The target is the SseB protein N-terminal domain-containing protein from Tumebacillus.

Target sequence: MATLTQEQIDTMRKVWEEHLPALGTAGEPFYTLMKFEGEQNAGEIFAYPGIELPFGRQGMVIPLFPTVEIAQECESAIRISNPEWRVVGVSETFLGAVLNLVTFQEIKLVIGTSPTKSIVCDTEKVPELVEKIREHGFSEELLAVAAADSEQ

Starting minibinder sequence: SISFPGARSASIRLTRPDEESMIKMMQAVAGVAEGDEDALKKLLAFAGDNEKKQKVAKKIVEKYKKEADGNIDKLTILFIEVYFFLQFEVVYFN

The predicted pose of the binder on its target:
């Protein structure tokens, strides 16, 4: 097995250090909420126990927002009591990392459309939803593309 | 639909590793992209005895390994996704 060169290691380290979204990062197309300490991304993704699972268990959900306007509305609602949470755009690479988390059975992905409304996603269909939003812009009927069977 | 919780929340924390552990995982990921079976064993050791974590880590690797072979940018993406998955922590707020 070839050992990585120091140049390759440095490249990977730099990209790892920068993979956390900064404030003002545009969505591709999604946004989420992350914890900030001033202008520094603290490396925490907002989540909540928003899904009821069999046998009285609660499943953790990560909300993604399809537009910056929806994300900002949700941010405003949450920041009343939790001022550290801020809207950031989710890059293509960061979305891939998030999708891997939701493959773990205790974590689900939801697409939020308001502070009180969201749709549970089928993770495998999210890339198709991304392409539809990129092509057409977001509309609520597009959510059917990625809706989980439990939303039927 | 699902409503946001009021006062109760949690987070997924992306734990930052020490430098040595990060480099070891980078090396393991590079080896897996080249088809090295020993490197795969080393990578899966980061999941300990957790068979569900091991299965998911294998799935992530298989998704990207052909693209990552010989391509540092794709290798970096694979590393980030595998590292993030293996090192996350759920933090509950009361």
């Amino acid at each position: 097995m070839a050992t990585l060169t120091q140049e390759q290691i440095d490249t990977m380290r730099k990209v790892w250090e920068e993979h956390l979204p900064a404030l003002g990062t545009a969505g591709e197309p999604f946004y989420t909420l992350m914890k900030f300490e001033g202008e520094q991304n603290a490396g925490e993704i907002f989540a909540y126990p928003g899904i009821e699972l069999p046998f009285g268990r609660q499943g953790m959900v990560i909300p993604l927002f399809p537009t910056v306007e929806i994300a900002q509305e949700c941010e405003s609602a949450i920041r009343i009591s939790n001022p550290e949470w801020r809207v950031v755009g989710v890059s293509e690479t960061f979305l891939g990392a998030v999708l891997n988390l939701v493959t773990f059975q205790e974590i689900k992905l939801v697409i939020g459309t308001s502070p009180t409304k969201s749709i549970v996603c089928d993770t495998e269909k999210v890339p198709e939803l991304v392409e539809k939003i990129r092509e057409h812009g977001f509309s609520e009927e597009l959510l059917a593309v990625a809706a989980a069977d439990s939303e039927q | 639909s699902i409503s946001f919780p009021g006062a109760r929340s949690a987070s997924i924390r992306l734990t930052r590793p020490d430098e040595e552990s990060m480099i070891k995982m980078m090396q393991a990921v590079a080896g897996v992209a080249e088809g090295d079976e020993d490197a795969l064993k080393k990578l899966l050791a980061f999941a300990g005895d957790n068979e569900k974590k091991q299965k998911v880590a294998k799935k992530i690797v298989e998704k990207y390994k052909k693209e990552a072979d010989g391509n540092i940018d794709k290798l970096t993406i694979l590393f980030i996704e595998v590292y993030f998955f293996l090192q996350f922590e759920v933090v509950y707020f009361n």

All structures and binding effects here are model predictions, and experiments might show something different.

## Variant 1: I12M and L14M

Both mutations lie in the binder's first strand, whose backbone hydrogen-bonds to target I45 and G43. The side chain of I12 rests on target I62, and that of L14 on F94. The modeled complex suggests that the pair loosens binding, so the starting design remains the running best.

The backbone bonds survive. M12 reaches farther, to target L101 and I107, while M14 leaves F94 for W16 and L20. Flexible methionines may fit less snugly than branched residues, though neither mutation can be blamed individually.

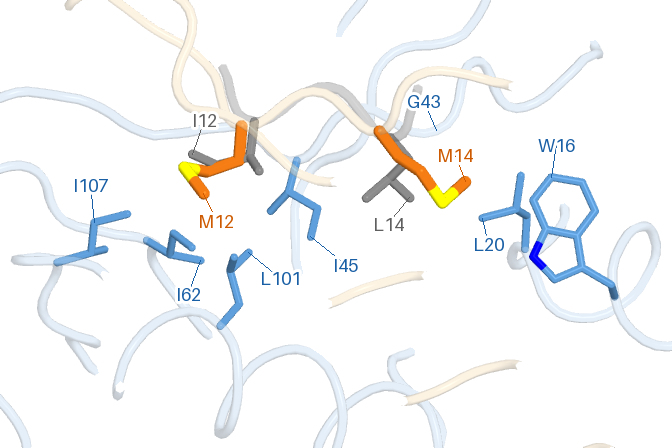
I12M and L14M near target W16, L20, G43, I45, I62, L101 and I107, with old side chains gray, new ones orange and target residues blue. These views use one predicted model apiece and draw its polar contacts as dashes; the text counts only contacts that most of the models share.

## Variant 2: S9N and F88L

Binder S9, in a loop, touches target F46, while F88, in the second strand, lies against L101 and F104. The predicted outcome for engagement of the target is a loss, and both mutations are dropped.

N9 still meets F46, but L88 retains only L101. Losing the aromatic contact with F104 is a plausible cause, although S9N may contribute.

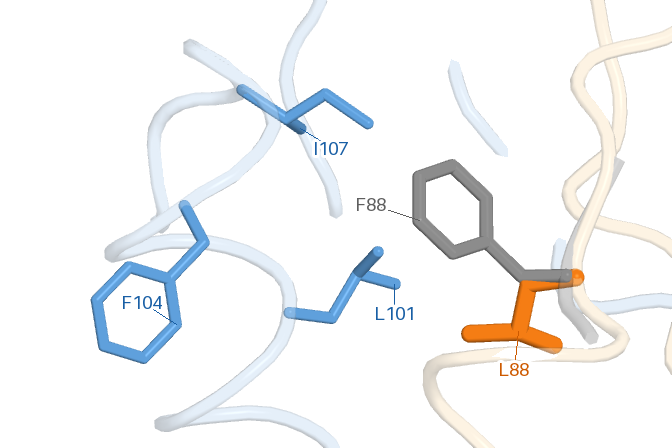
F88L with target L101, F104 and I107.

## Variant 3: L14I

Binder L14 bonds through its backbone to target G43 and leans on F94. Once L14I is introduced, the modeled interaction strengthens, and this variant becomes the running best.

I14 keeps the backbone bond but gives up F94, so the contacts do not explain the gain. Isoleucine branches at its β-carbon and favors extended backbones, which may steady the strand.

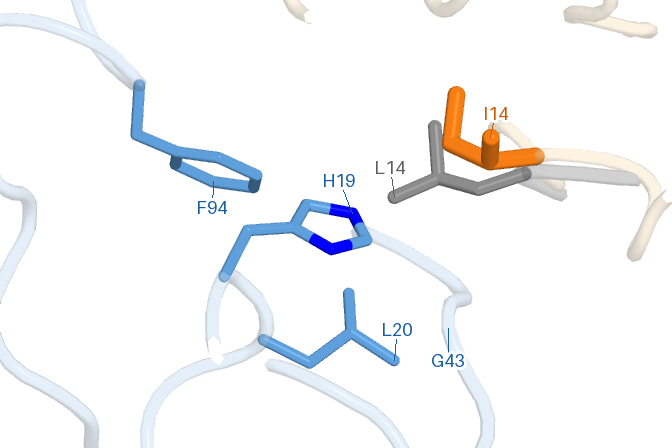
L14I with target H19, L20, G43 and F94.

## Variant 4: I14S

The same position now takes a small polar residue in place of the isoleucine whose backbone bonds to target G43. With I14S, the binder is expected to bind less tightly, and I14 stays.

S14 only grazes G43, and the hydrogen bond is gone. A backbone bond can evidently depend on its side chain, perhaps because a branched hydrophobic group holds the strand in register.

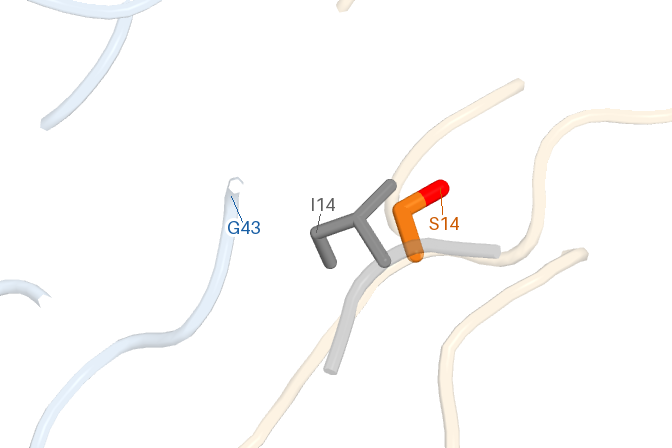
I14S with target G43.

## Variant 5: F4Y and F79W

Binder F4, in the N-terminal loop, sits in a hydrophobic pocket that includes target F46, Y48, F65, C74, I78 and P115. F79, in the fourth helix, covers target M12 and W16. Given these mutations, predicted binding stays about level, and the running best is unchanged.

W79 keeps the same partners, whereas Y4 retains only I78 and P115 and loses a backbone bond to P115. The larger rings may both be tolerated, or a gain at one site may mask a loss at the other.

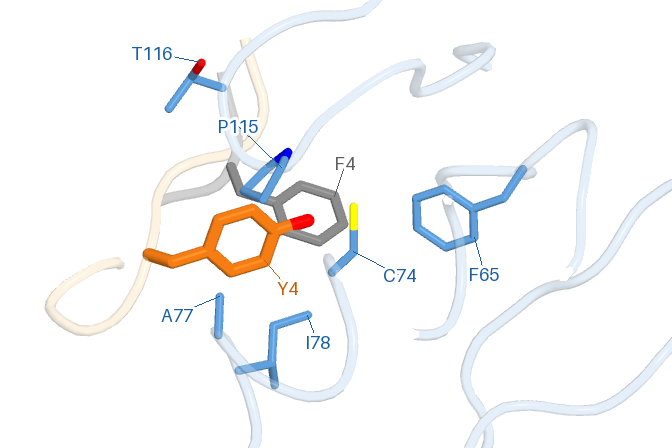
F4Y, with the old binder laid onto the new pose, near target F65, C74, A77, I78, P115 and T116.

## Variant 6: A10S and I12Q

Binder A10 and I12 pair their backbones with target A47 and I45, and the I12 side chain nestles against A47 and I62. The A10S/I12Q form is predicted to grip the target far less tightly and is set aside.

The model finds no reliable placement for this binder, so its contacts cannot be interpreted. Polar groups on this hydrophobic face would probably shed water without finding replacement partners.

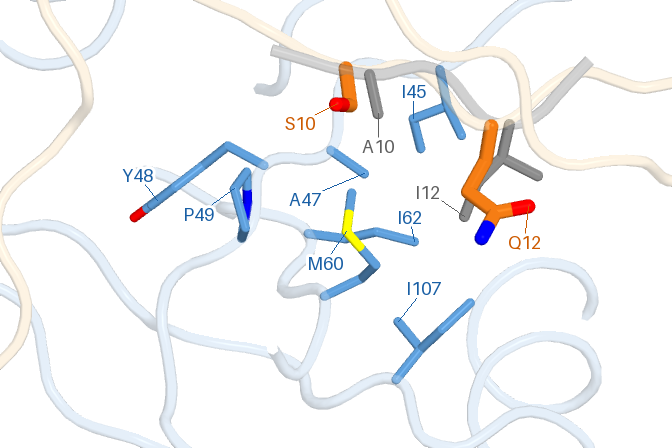
I12Q and A10S with target I45, A47, Y48, P49, M60, I62 and I107.

## Variant 7: S3D and S11A

Binder S3, in the N-terminal loop, hydrogen-bonds to the backbone of target T116. S11, in the first strand, hydrogen-bonds to E44 and touches W85. Modeling suggests that the pair leaves binding essentially unchanged, and it is not adopted.

D3 merely brushes P115 and T116, while A11 still lies against E44 and W85. Both serine hydrogen bonds disappear at little apparent cost, perhaps because water can satisfy the same groups.

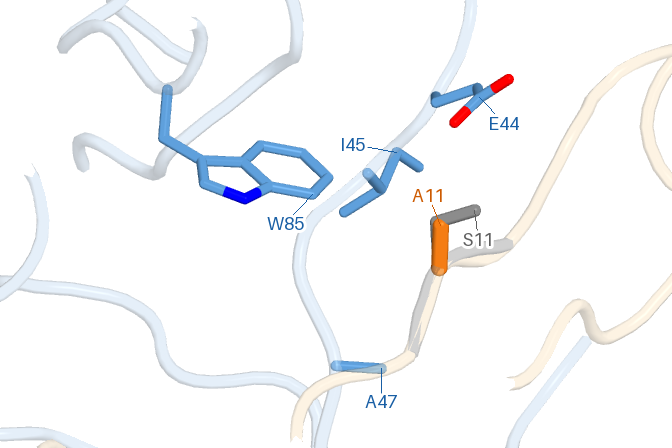
S11A with target E44, I45, A47 and W85.

## Variant 8: F84Y

Binder F84 projects from the fourth helix onto target F94 and A97. The computed outcome of F84Y is a loss in engagement, so phenylalanine is retained.

Y84 keeps both partners, adds contact with target H19 and hydrogen-bonds to its backbone. That bond may not repay the cost of desolvating a hydroxyl and fitting it into a largely nonpolar site.

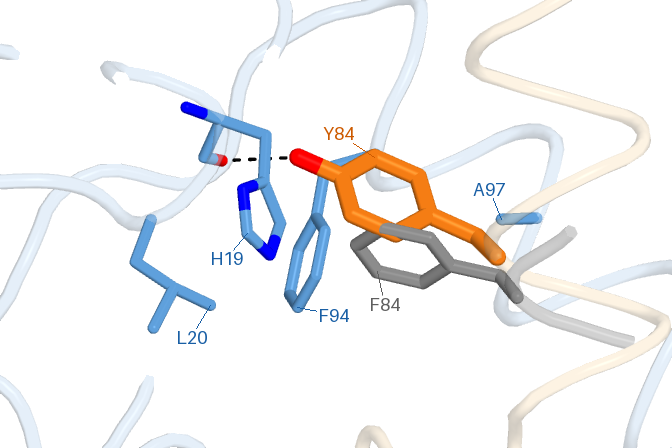
F84Y with target H19, L20, F94 and A97.

## Variant 9: I2A and K52E

Binder I2 touches target Y48, G50, I51 and V120, and its backbone bonds to S118. K52, in the third helix, lies on target F104 and hydrogen-bonds to its backbone. Once both mutations are introduced, the predicted interaction strengthens, giving a new running best.

A2 keeps only the bonding to S118, and E52 stays on F104 without the hydrogen bond. These reduced contacts do not account for the improvement, and the credit cannot be divided between the mutations.

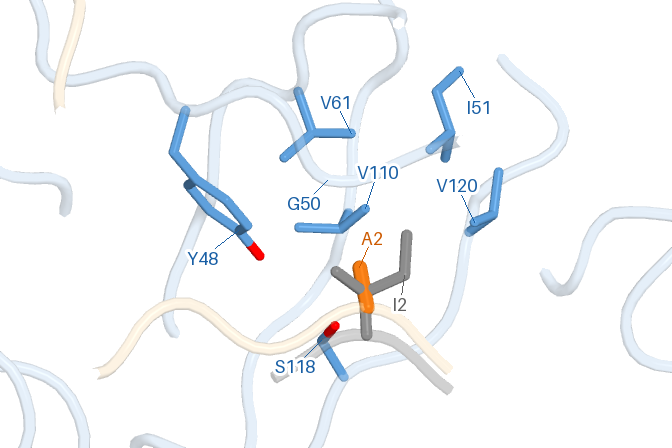
I2A with target Y48, G50, I51, V61, V110, S118 and V120.

## Variant 10: F4G and R16F

Binder F4 fills the pocket around target F46, Y48, F65, C74, I78 and P115, while R16, in the loop after the first strand, rests on W16. With these mutations, the binder is expected to bind much less tightly, and neither is kept.

F16 still meets target W16, but G4 makes no lasting contact, and binder residues 2 and 3 also lose their hold. An aromatic ring at position 4 probably anchors this whole segment, although R16F may share the blame.

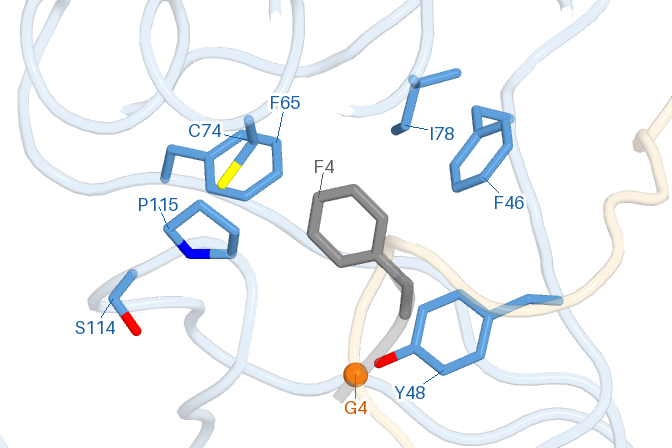
F4G with target F46, Y48, F65, C74, I78, S114 and P115.

## Variant 11: S11A

This mutation returns alone, removing the binder hydroxyl that bonds to target E44 beside W85. Given S11A, computed binding stays about level, and the running best keeps serine.

A11 touches both target residues without the hydrogen bond. Together with variant 7, this suggests that a small side chain suffices here, polar or not.

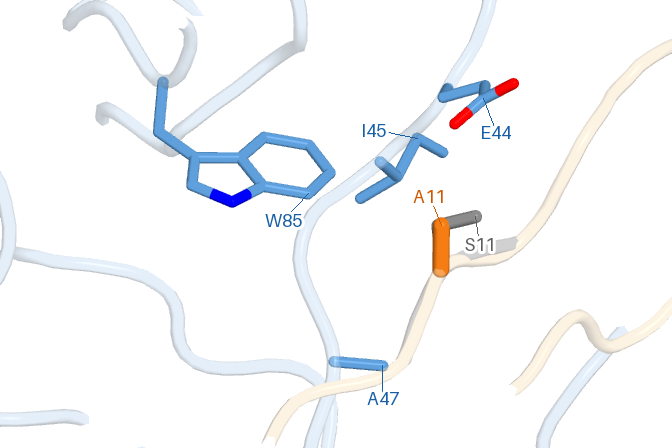
S11A with target E44, I45, A47 and W85.

## Variant 12: I12V and L75F

Binder I12 rests on target I62 from the first strand, and L75 on target M12 from the fourth helix. The I12V/L75F form is predicted to grip far less tightly and is discarded.

V12 keeps its backbone bond to I45 and touches I62 and L101. F75 leaves M12 for Q8, and neighboring helix contacts shift. The bulky ring may disturb how the helices meet, or valine may underfill its site; this pair cannot distinguish the two.

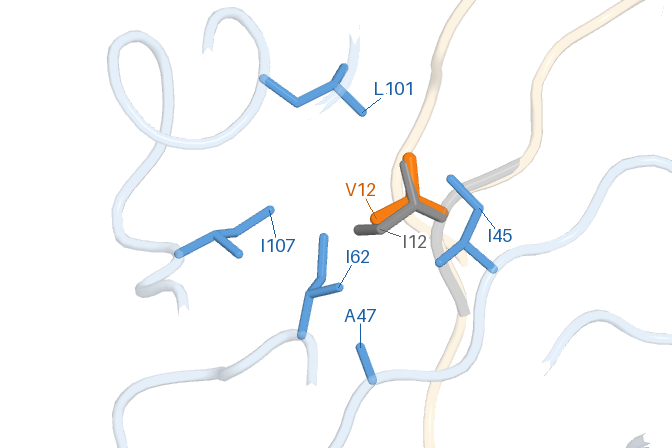
I12V with target I45, A47, I62, L101 and I107.

## Variant 13: E34F and I60S

Binder E34 touches A2 at the target's N-terminus, while I60, in the third helix, leans on target N100. The modeled complex suggests that the pair greatly loosens binding, so the running best stands.

F34 still meets target A2, but S60 scarcely reaches N100. So small a contact change hardly explains the effect. Serine might weaken the binder's own helical packing, or phenylalanine might be left unfavorably exposed.

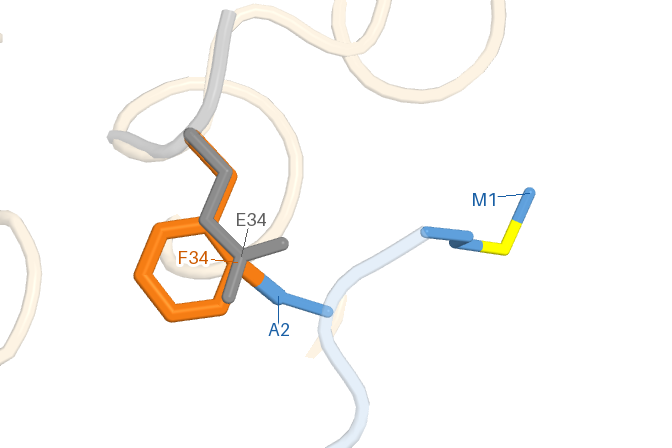
E34F with target M1 and A2.

## Variant 14: I23T and E81F

Binder I23, in the first helix, touches target I9. E81, in the fourth, lies over target G96 and A97 and hydrogen-bonds to N100. The predicted outcome for engagement is an improvement, and both mutations join the running best.

T23 hydrogen-bonds to target R13, while F81 gives up N100 and spreads across T93, G96 and A97. Small glycine and alanine residues leave a flat helical surface that may suit a ring better than a carboxylate. Either mutation could supply the gain.

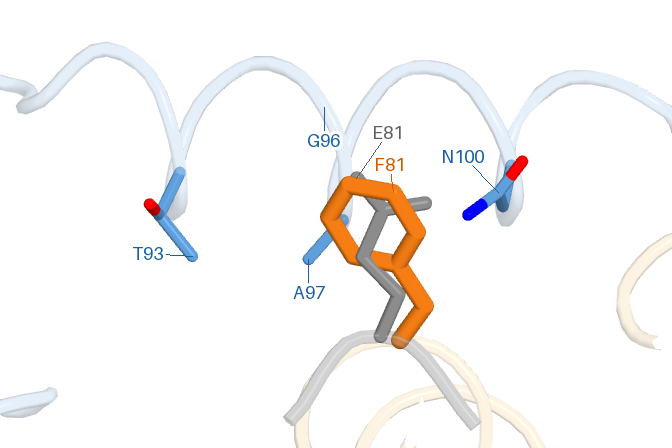
E81F with target T93, G96, A97 and N100.

## Variant 15: F85I

Binder F85, a helical turn beyond F81, contacts target L101 and F104. Once F85I is introduced, the modeled interaction strengthens, and the mutation is carried forward.

I85 touches only F104, while binder V56 gains contact with target T103 and V90 with M60. The smaller side chain may relieve crowding and let nearby parts of the binder settle closer.

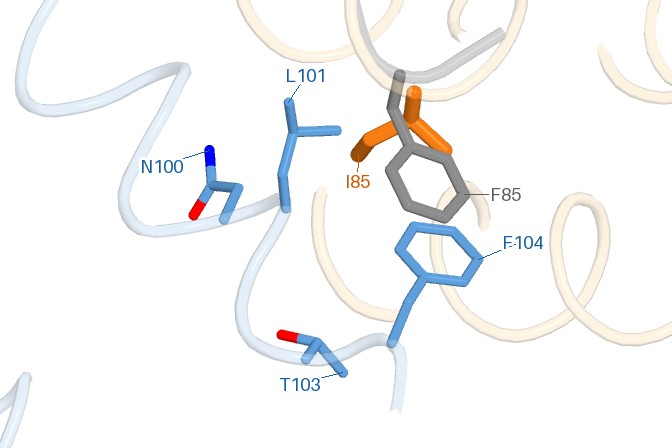
F85I with target N100, L101, T103 and F104.

## Variant 16: F81S and F84L

Binder F81 covers target G96 and A97, and F84 sits among H19, F94, A97 and L101. With both rings replaced, the binder is expected to bind far less tightly, and the phenylalanines stay.

S81 hydrogen-bonds to N100, L84 retains only A97, and the binder's third helix shifts along target F104. A polar bond seems a poor substitute for broad hydrophobic coverage, though each mutation's share is unknown.

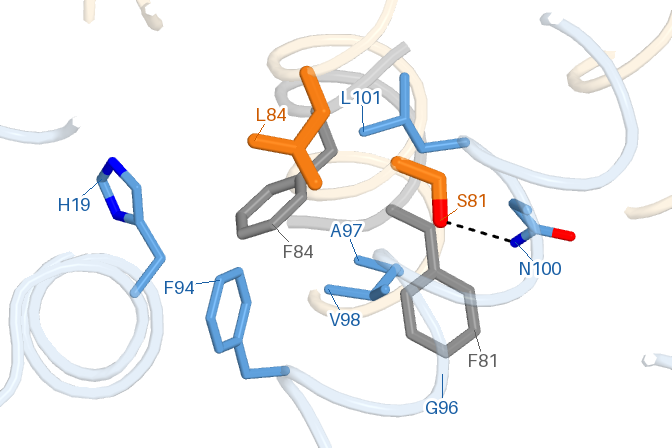
F84L and F81S with target H19, F94, G96, A97, V98, N100 and L101.

## Variant 17: Y83D

Binder Y83, in the fourth helix, lies against target W16 and H19. Given Y83D, predicted binding drops, and tyrosine is kept.

D83 hydrogen-bonds to W16 and still touches it, but no longer reaches H19. A short charged group probably cannot replace a ring spanning both residues, and aspartate also tends to destabilize helices.

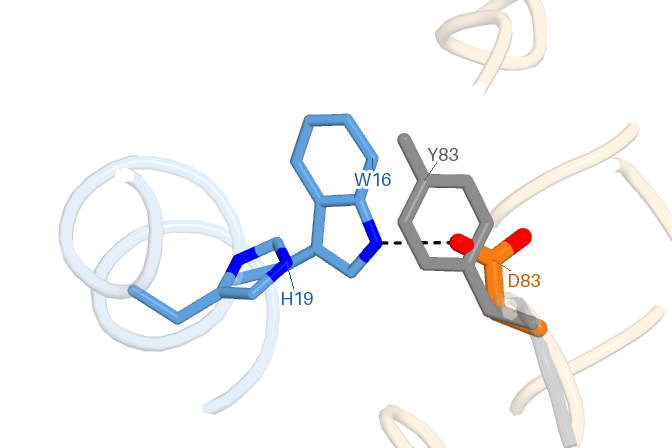
Y83D with target W16 and H19.

## What the target asks of a binder

The best design overall is variant 15, carrying I2A, L14I, I23T, K52E, E81F and F85I. Its complex is modeled with confidence, and it is predicted to bind far more tightly than the starting design.

Final sequence: SASFPGARSASIRITRPDEESMTKMMQAVAGVAEGDEDALKKLLAFAGDNEEKQKVAKKIVEKYKKEADGNIDKLTILFIFVYFILQFEVVYFN

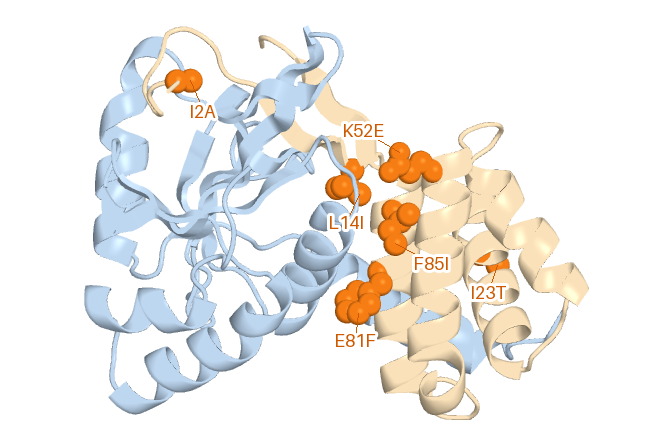
The final complex, with the target pale blue, the binder pale orange and side chains that differ from the start as orange spheres.

The predictions favor a binder strand whose positions 10, 12 and 14 pair with the backbone of target A47, I45 and G43. Isoleucine does best among the residues tried at 14. It also seems the safest choice at 12, although every replacement there comes with a second mutation. Position 11 accepts serine or alanine, and an aromatic ring at 4 appears to anchor the loop near target I78 and P115.

On the binder's fourth helix, the predictions favor rings at 79 and 83 against target W16, phenylalanine at 84 against F94 and A97, and the smaller isoleucine at 85 beside F104. Paired mutations give more tentative support to F81 over target G96 and A97, T23 beside target R13, the A2/E52 combination, and keeping binder E34, I60, L75 and F88.

The models argue against small or polar replacements at the hydrophobic anchors. In particular, they disfavor trading nonpolar fit for a hydrogen bond: Y84 and D83 each gain one, yet both are predicted to weaken binding.